# A nanobody against a NADAR domain protein

The target, a NADAR domain-containing protein from Gammaproteobacteria (possibly just one domain of it): MFEHDLTLEKAYHFARFDGDHLLSTASDHPILLEAQTWRTVEHYYQAHIAGSPKWVAAIVDAKSAKDAYAINKPWYRFHKKGWRSERRVLMTRALYTKVQMYPEVLQALMETEELMVIETSAYDHYWGIGRDQRGDNMLGKIWMDIRRKMTEKNSESQAPS

The starting binder, a nanobody: QVQLQESGGGLVQPGGSLRLSCAASGSSFTVLFMGWYRQAPGKQREPVAISDGEGTTWYAEPVKGRFTISRDNAQNKVYLQMNSLKPEDTAVYYCWLRSEDDVFASWGQGTQVTVSS

Folding the sequences together gives this model.
């Protein structure tokens, strides 16, 4: 608890659904994946965890990331079988694609340097840190993993040959 | 390292057309994405059109229906056909390319497009 609080004071924060934030899943940065254009990272993610083609179609047509998220929210709209085991890979693929497509997103990520990256959701204990600061912060962890991969790749490309 | 060279910019009246081209050269590389960004005076550089290596395309909303990105894989060229040009399309247009091997995208020097009566 105490060490966690100190880490948060020196951390880089973002919100999953802040469409103005370059590291959010909601920003207006469509991604090209699977021979298709997805309006946001969130649209890709929600479509891939949806339990039926009807909900996938509705998610693809959603006007915003929040609308896409809302389509899967009702309890009677069961998610795809095994979705919990796939969700990290799906989100990683989408965020990595976003980084590859948009130089401004890569720049924003690299400018976080070595800071802990934290998603500030009050209520999502998997993707964010949660109100009690005990969440998994998986979005932040994915960003830090991508940052590490890009830093390592940059070091390799700087080597003389 | 990929090098990019744009051409085809210039001065055009509102409603006119221009065709930008971008030639990519350098060592062997795998293209992940390529396309066009633009930067108007006093504004940030913004994406205009993006294509992946398999022909899937995306267009920014202000240009959708007016601009068309296309690609000549044999000559390693990408084009931007710009129709029904408006004064707000005035900007420096940059070709860019994201290869599998590079951390950072490659950028051309830019070509000025000016739409003015």
């Amino acid at each position: 608890m105490f060490e966690h609080d100190l880490t948060l004071e020196k951390a880089y924060h973002f919100a999953r659904f802040d469409g103005d934030h370059l590291l959010s899943t909601a920003s207006d940065h469509p991604i090209l994946l699977e021979a298709q254009t997805w309006r946001t990272v969130e649209h890709y993610y929600q479509a891939h965890i949806a339990g039926s083609p009807k909900w996938v179609a509705a998610i693809v047509d959603a006007k915003s990331a929040k609308d896409a998220y809302a389509i899967n929210k009702p309890w009677y709209r069961f998610h795809k079988k095994g979705w919990r085991s796939e969700r990290r890979v799906l989100m990683t693929r989408a965020l990595y694609t976003k980084v590859q497509m948009y130089p401004e997103v890569l720049q924003a990520l690299m400018e976080t340097e070595e800071l802990m990256v934290i998603e500030t959701s009050a209520y999502d204990h998997y993707w964010g840190i949660g109100r009690d600061q005990r969440g998994d912060n998986m979005l932040g962890k994915i960003w830090m993993d991508i940052r590490r991969k890009m830093t390592e790749k940059n070091s390799e490309s700087q080597a003389p040959s | 390292q990929v090098q990019l060279q744009e051409s085809g910019g210039g001065l055009v009246q509102p409603g006119g057309s221009l065709r930008l081209s971008c030639a990519a050269s350098g060592s062997s590389f795998t293209v992940l994405f390529m396309g066009w960004y633009r930067q108007a005076p006093g504004k940030q550089r913004e994406p205009v059109a993006i294509s992946d290596g398999e022909g899937t395309t995306w267009y920014a909303e202000p240009v959708k229906g007016r601009f068309t990105i296309s690609r000549d894989n044999a000559q390693n060229k990408v084009y931007l056909q710009m129709n029904s040009l408006k004064p707000e399309d005035t900007a420096v247009y940059y070709c860019w390319l994201r290869s599998e091997d590079d951390v950072f995208a490659s950028w051309g020097q830019g070509t000025q497009v000016t739409v003015s009566s």

Residues are numbered sequentially along each chain, not by an antibody scheme. The target site combines a mostly helical stretch around Q100 to L106, a helical patch at M150, K153 and N154, and a loop and strand segment from P30 to T37. The binder meets it with all three CDR loops and several framework residues.

Every structure and change in binding here is computed, not measured. Each variant adds one mutation to the incumbent, the best design so far.

## The CDR3 and CDR2 loops

Binder F104, in CDR3, rests against target L106. Would the F104W variant bind less well than the starting design?

No, it is predicted to bind better, and it becomes the incumbent. W104 keeps the contact with L106 and also reaches target Q107 and M110. The larger ring probably covers more of this partly hydrophobic helix surface.

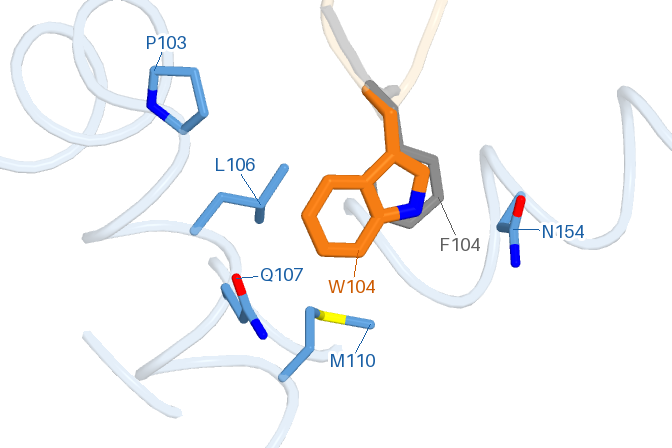
F104W, with the old side chain gray, the new one orange, and target P103, L106, Q107, M110 and N154 blue. Dashes in these pictures mark polar contacts in a single prediction; the text follows the consensus of the predictions, so the two can differ.

Binder D52, in CDR2, only grazes target L32. Does D52I weaken the interaction?

Yes, the modelled interaction weakens greatly, so D52 stays. The variant cannot be placed on the target with confidence. Isoleucine might seem a natural partner for leucine, and the aspartate's faint contact does not explain the loss. It may instead support the shape of CDR2.

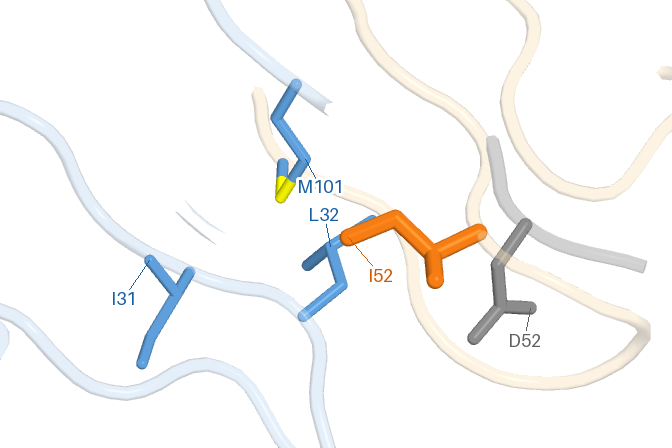
D52I laid onto the incumbent's pose, with target I31, L32 and M101.

Binder V103, in CDR3, lies against target M150, K153 and N154. Is the effect of V103A on affinity positive, negative or null?

Roughly null in the prediction, and valine is retained. Alanine still meets K153 and N154 but loses M150, which suggests that the M150 contact adds little by itself.

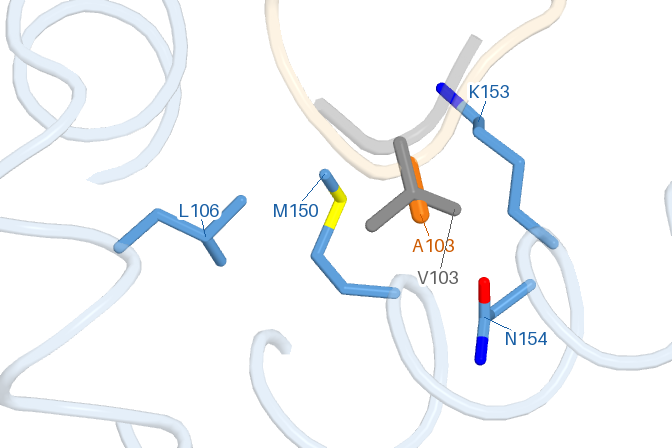
V103A beside target L106, M150, K153 and N154.

## CDR1 and the edge of CDR3

Binder F33, in CDR1, sits against target L32, Q100 and M101. Does the F33E variant bind more tightly than the incumbent?

No, it is predicted to bind less tightly and is dropped. The binder adopts a different pose, in which E33 hydrogen-bonds to the backbone of target E34. A charged group probably suits the ring's largely nonpolar surroundings poorly, and the new arrangement does not make up the loss.

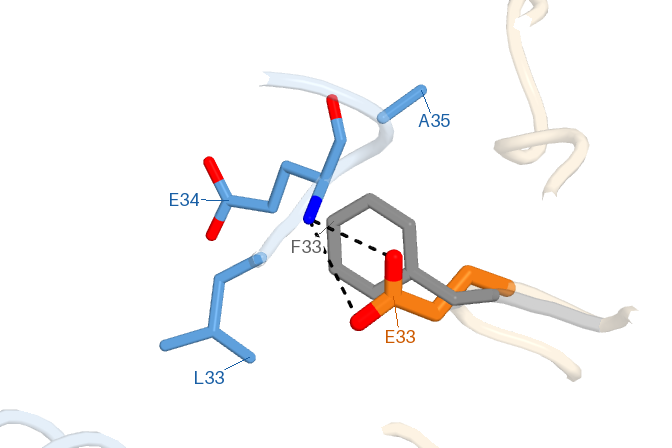
F33E, with the earlier binder laid onto the variant's pose, near target L33, E34 and A35.

Suppose F33S replaces the same binder ring beside target L32, Q100 and M101. What happens to binding?

Predicted binding falls sharply, and the incumbent stands. No reliable pose emerges. Small, polar serine presumably cannot fill the space where phenylalanine bridges two segments of the target.

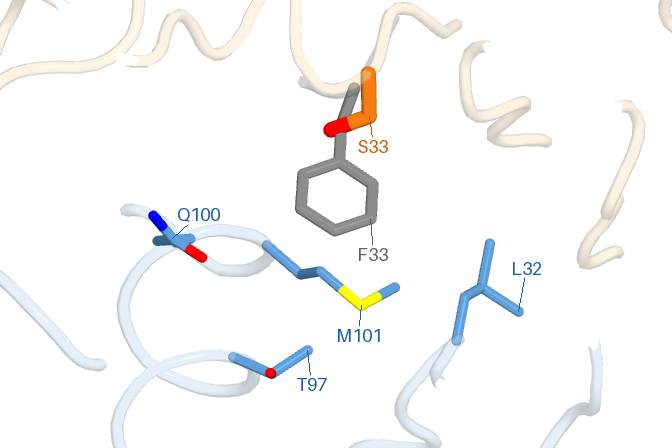
F33S laid onto the incumbent's pose, with target L32, T97, Q100 and M101.

Binder D102, in CDR3, just brushes target K153. If the D102L variant were built, would it beat the incumbent?

Probably not: they are computed to be about even, so D102 remains. Leucine touches K153 just as lightly, while binder Y37 gains packing against target E104. Position 102 seems too peripheral for its charge to matter much.

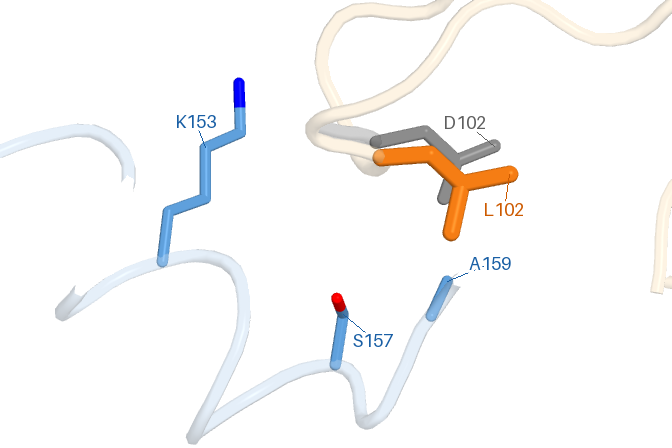
D102L near target K153, S157 and A159.

Would F33V, which puts a branched side chain where the binder's ring meets target L32, Q100 and M101, bind less well than the incumbent?

Yes, it is expected to bind far less well, and F33 is kept. The variant has no convincing placement on the target. Hydrophobic character alone appears insufficient, since valine lacks the ring's reach and flat face.

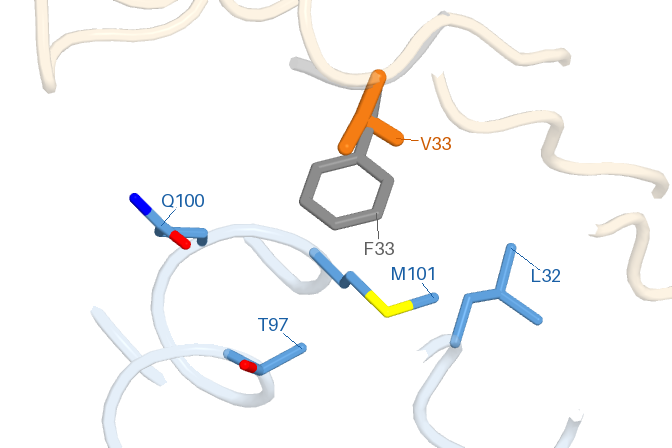
F33V laid onto the incumbent's pose, with target L32, T97, Q100 and M101.

## Around target L106, L32 and Q100

Binder W104 covers target L106, Q107 and M110. Does W104K weaken the interaction?

Yes, the modelled interaction weakens, and tryptophan stays. Lysine keeps only a glancing contact with L106. Its narrow, charged side chain is probably a poor substitute for a broad ring over leucine and methionine.

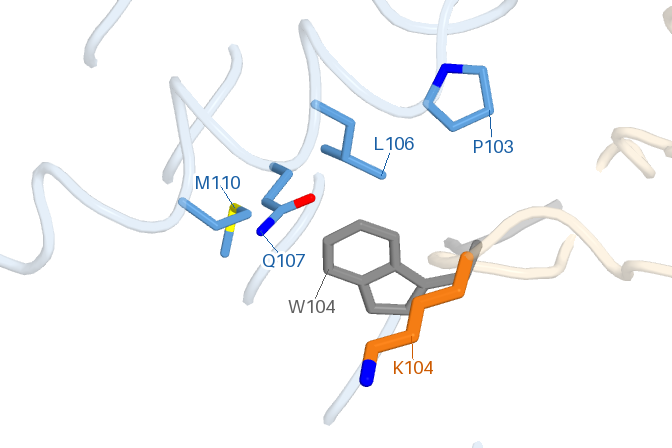
W104K beside target P103, L106, Q107 and M110.

Binder D52 makes only marginal contact with target L32. Is the effect of D52Y on affinity positive, negative or null?

Strongly negative in the prediction, so the incumbent is unchanged. As with isoleucine, no dependable pose is found. Both replacements add bulk and remove a charge, and either change could be responsible.

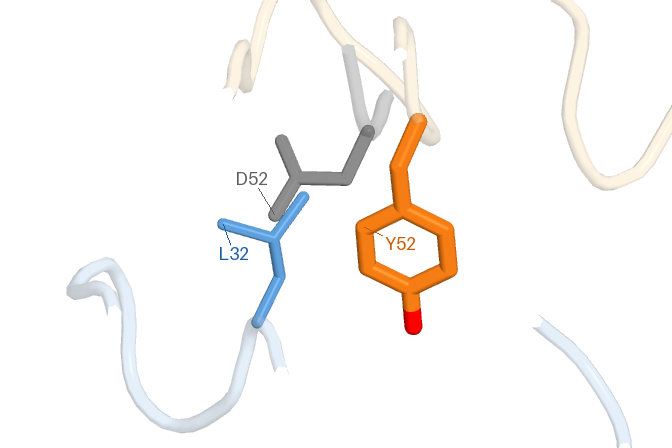
D52Y next to target L32.

Binder R98, in CDR3, leans on target Q100. Does the R98K variant bind more tightly than the incumbent?

Yes, it is predicted to bind more tightly, and K98 joins W104 in the new incumbent. Lysine still lies against Q100, but it sits near the like charge of target K153, and binder F33 loses its contact with target L32. These contacts do not explain the gain, though the slimmer side chain may simply fit more easily.

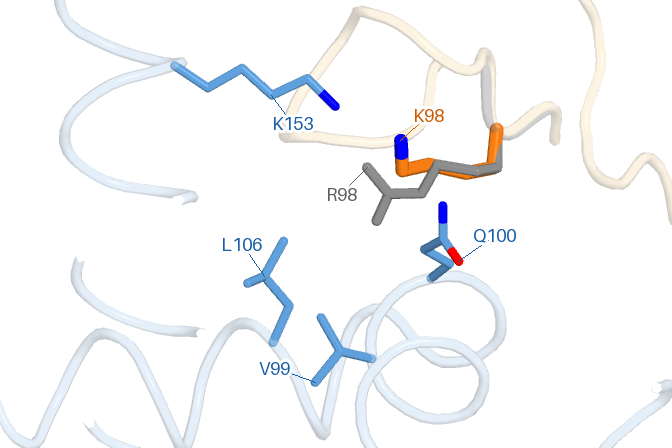
R98K among target V99, Q100, L106 and K153.

Binder F33 now touches target Q100 and M101. What happens to binding if F33L is introduced?

Computed binding drops steeply, and the mutation is left behind. The pose becomes uncertain. Leucine is closer to phenylalanine in size than valine is, so this result points toward a need for the aromatic shape itself.

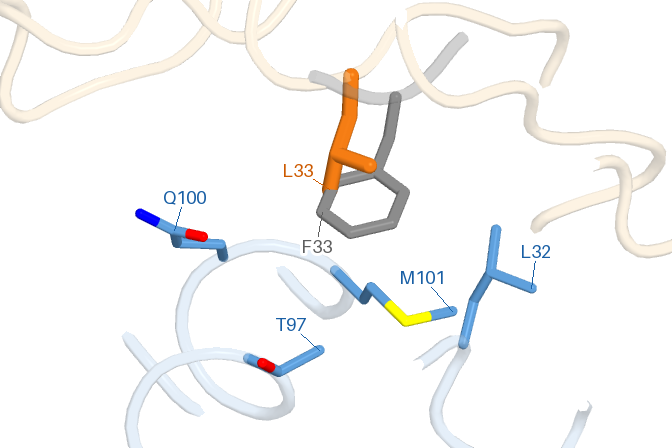
F33L with target L32, T97, Q100 and M101.

## CDR2 and the target's strand segment

Binder T56, in CDR2, contacts target L32, A35 and Q36. Assuming the T56Y variant were built, would it outdo the incumbent?

Probably not: predicted binding is about the same, and T56 remains. Tyrosine keeps those neighbors and adds both packing and a hydrogen bond with target T37. The cost of immobilizing a larger side chain and displacing water may cancel the benefit.

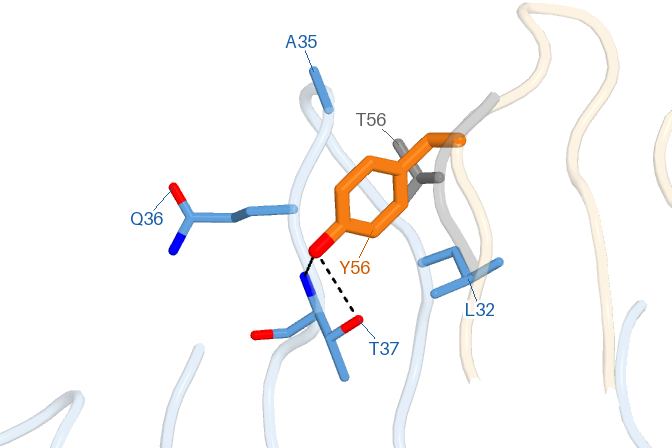
T56Y beside target L32, A35, Q36 and T37.

Binder D52 still only skims target L32. With K98 now in place, would the D52Y variant bind less well than the incumbent?

Yes, far less well by prediction, and aspartate again stays. Once more the binder has no trustworthy pose. The same result with either arginine or lysine at binder position 98 suggests a problem local to CDR2.

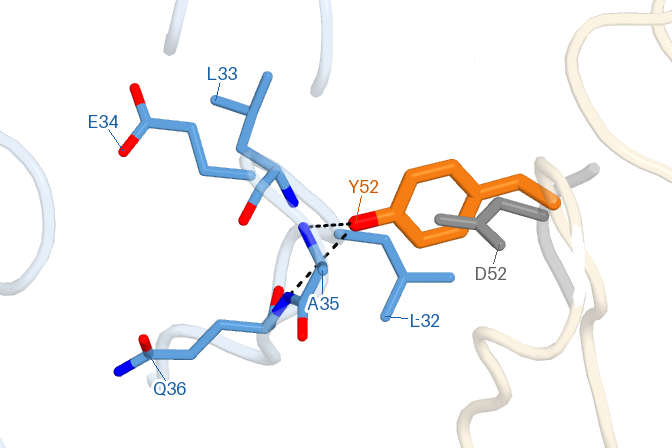
D52Y with target L32, L33, E34, A35 and Q36.

## The target's helices and neighboring loops

Binder A105, in CDR3, lightly touches target P103. Does A105Y weaken the interaction?

Yes, the computed interaction is weaker, so alanine is kept. Yet tyrosine lies against target Q100, P103 and L106 and hydrogen-bonds to the backbone of target V99. Those added contacts do not account for the decline. The ring may crowd the way CDR3 sits on the target.

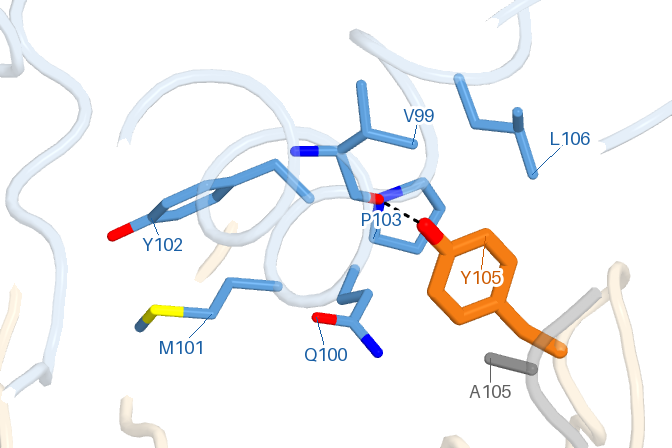
A105Y among target V99, Q100, M101, Y102, P103 and L106.

F33M puts a flexible side chain where the binder's ring meets target Q100 and M101. Is its effect on affinity positive, negative or null?

The predicted effect is large and negative, and F33 stays. Methionine holds on to M101 but loses Q100, while binder Y37 gains a hydrogen bond to the backbone of target M101. Together with the other replacements, this suggests that the position needs a broad, rigid ring.

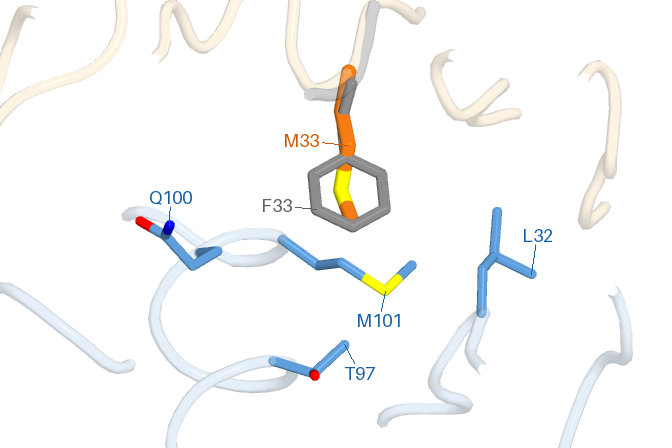
F33M with target L32, T97, Q100 and M101.

Binder W58, in CDR2, rests on target P30. Does the W58V variant bind more tightly than the incumbent?

Yes, it is modelled as binding more tightly and becomes the incumbent. Valine touches both P30 and target L32. Elsewhere, binder F33, Y37 and P47 pick up packing against target L32, E104 and Y102, respectively. Removing the bulky ring probably lets this whole face of the binder settle more snugly.

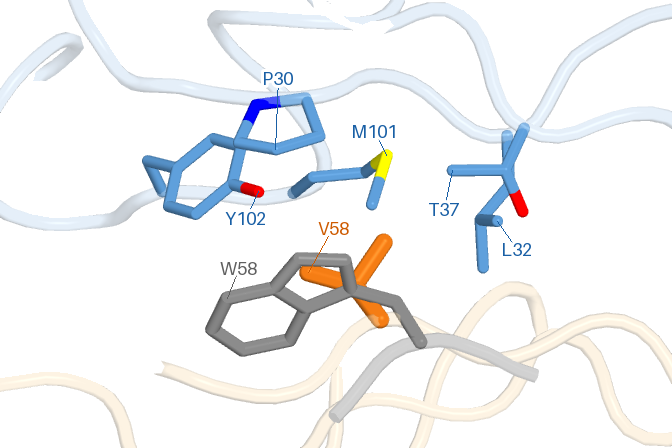
W58V near target P30, L32, T37, M101 and Y102.

Binder V103 still lies against target M150, K153 and N154. What happens to binding with V103D?

Predicted binding decreases greatly, and valine is retained. Aspartate keeps only the M150 contact and forms no salt bridge with K153. Since alanine is tolerated here, the likely problem is the cost of placing a charge in a packed spot.

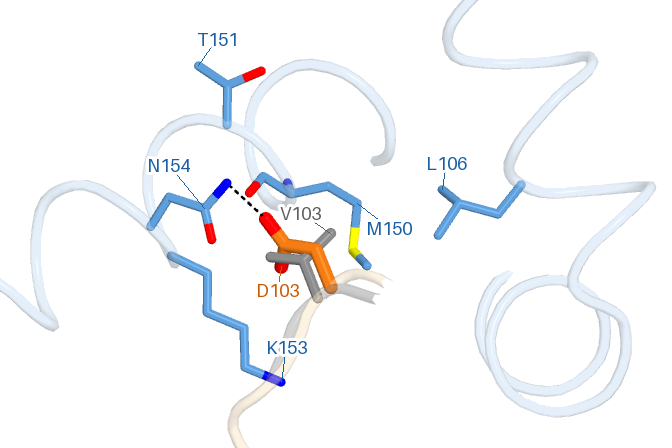
V103D beside target L106, M150, T151, K153 and N154.

## The whole interface

The best design carries F104W, R98K and W58V. Its interface is modelled with confidence, and it is predicted to bind far better than the starting design.

Its sequence: QVQLQESGGGLVQPGGSLRLSCAASGSSFTVLFMGWYRQAPGKQREPVAISDGEGTTVYAEPVKGRFTISRDNAQNKVYLQMNSLKPEDTAVYYCWLKSEDDVWASWGQGTQVTVSS

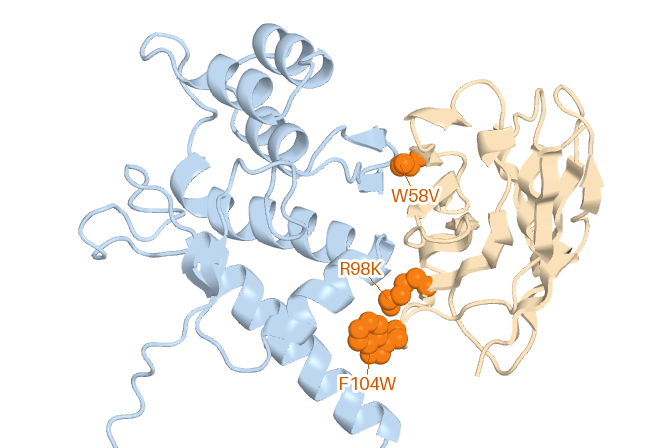
The final complex, with the target pale blue, the binder pale orange, and binder V58, K98 and W104 as orange spheres.

At the center of the site, the predictions favor hydrophobic and aromatic cover for target Q100 to P103. Binder F33 is especially sensitive: every replacement tried does worse, although no other aromatic residue is among them. Binder Y37, P47, I50, W96 and W107 complete this surface, with Y37 also hydrogen-bonding to target E104, but their individual importance is untested.

In CDR3, the predictions favor a broad tryptophan at 104 over target L106, Q107 and M110, a small nonpolar residue at 103, alanine over tyrosine at 105, and lysine over arginine at 98. In CDR2, they favor aspartate at 52, which rests against target L32 in the final model, and a compact valine at 58. Binder positions 56 and 102 tolerate the changes tried without benefiting from them.

The changes to avoid, by these predictions, are introducing charge at binder positions 33, 103 or 104, removing the ring at 33, and adding bulk at 52 or 105. Extra contacts alone are a poor guide on this target, where predicted binding improves with a larger side chain at 104 but with a smaller one at 58.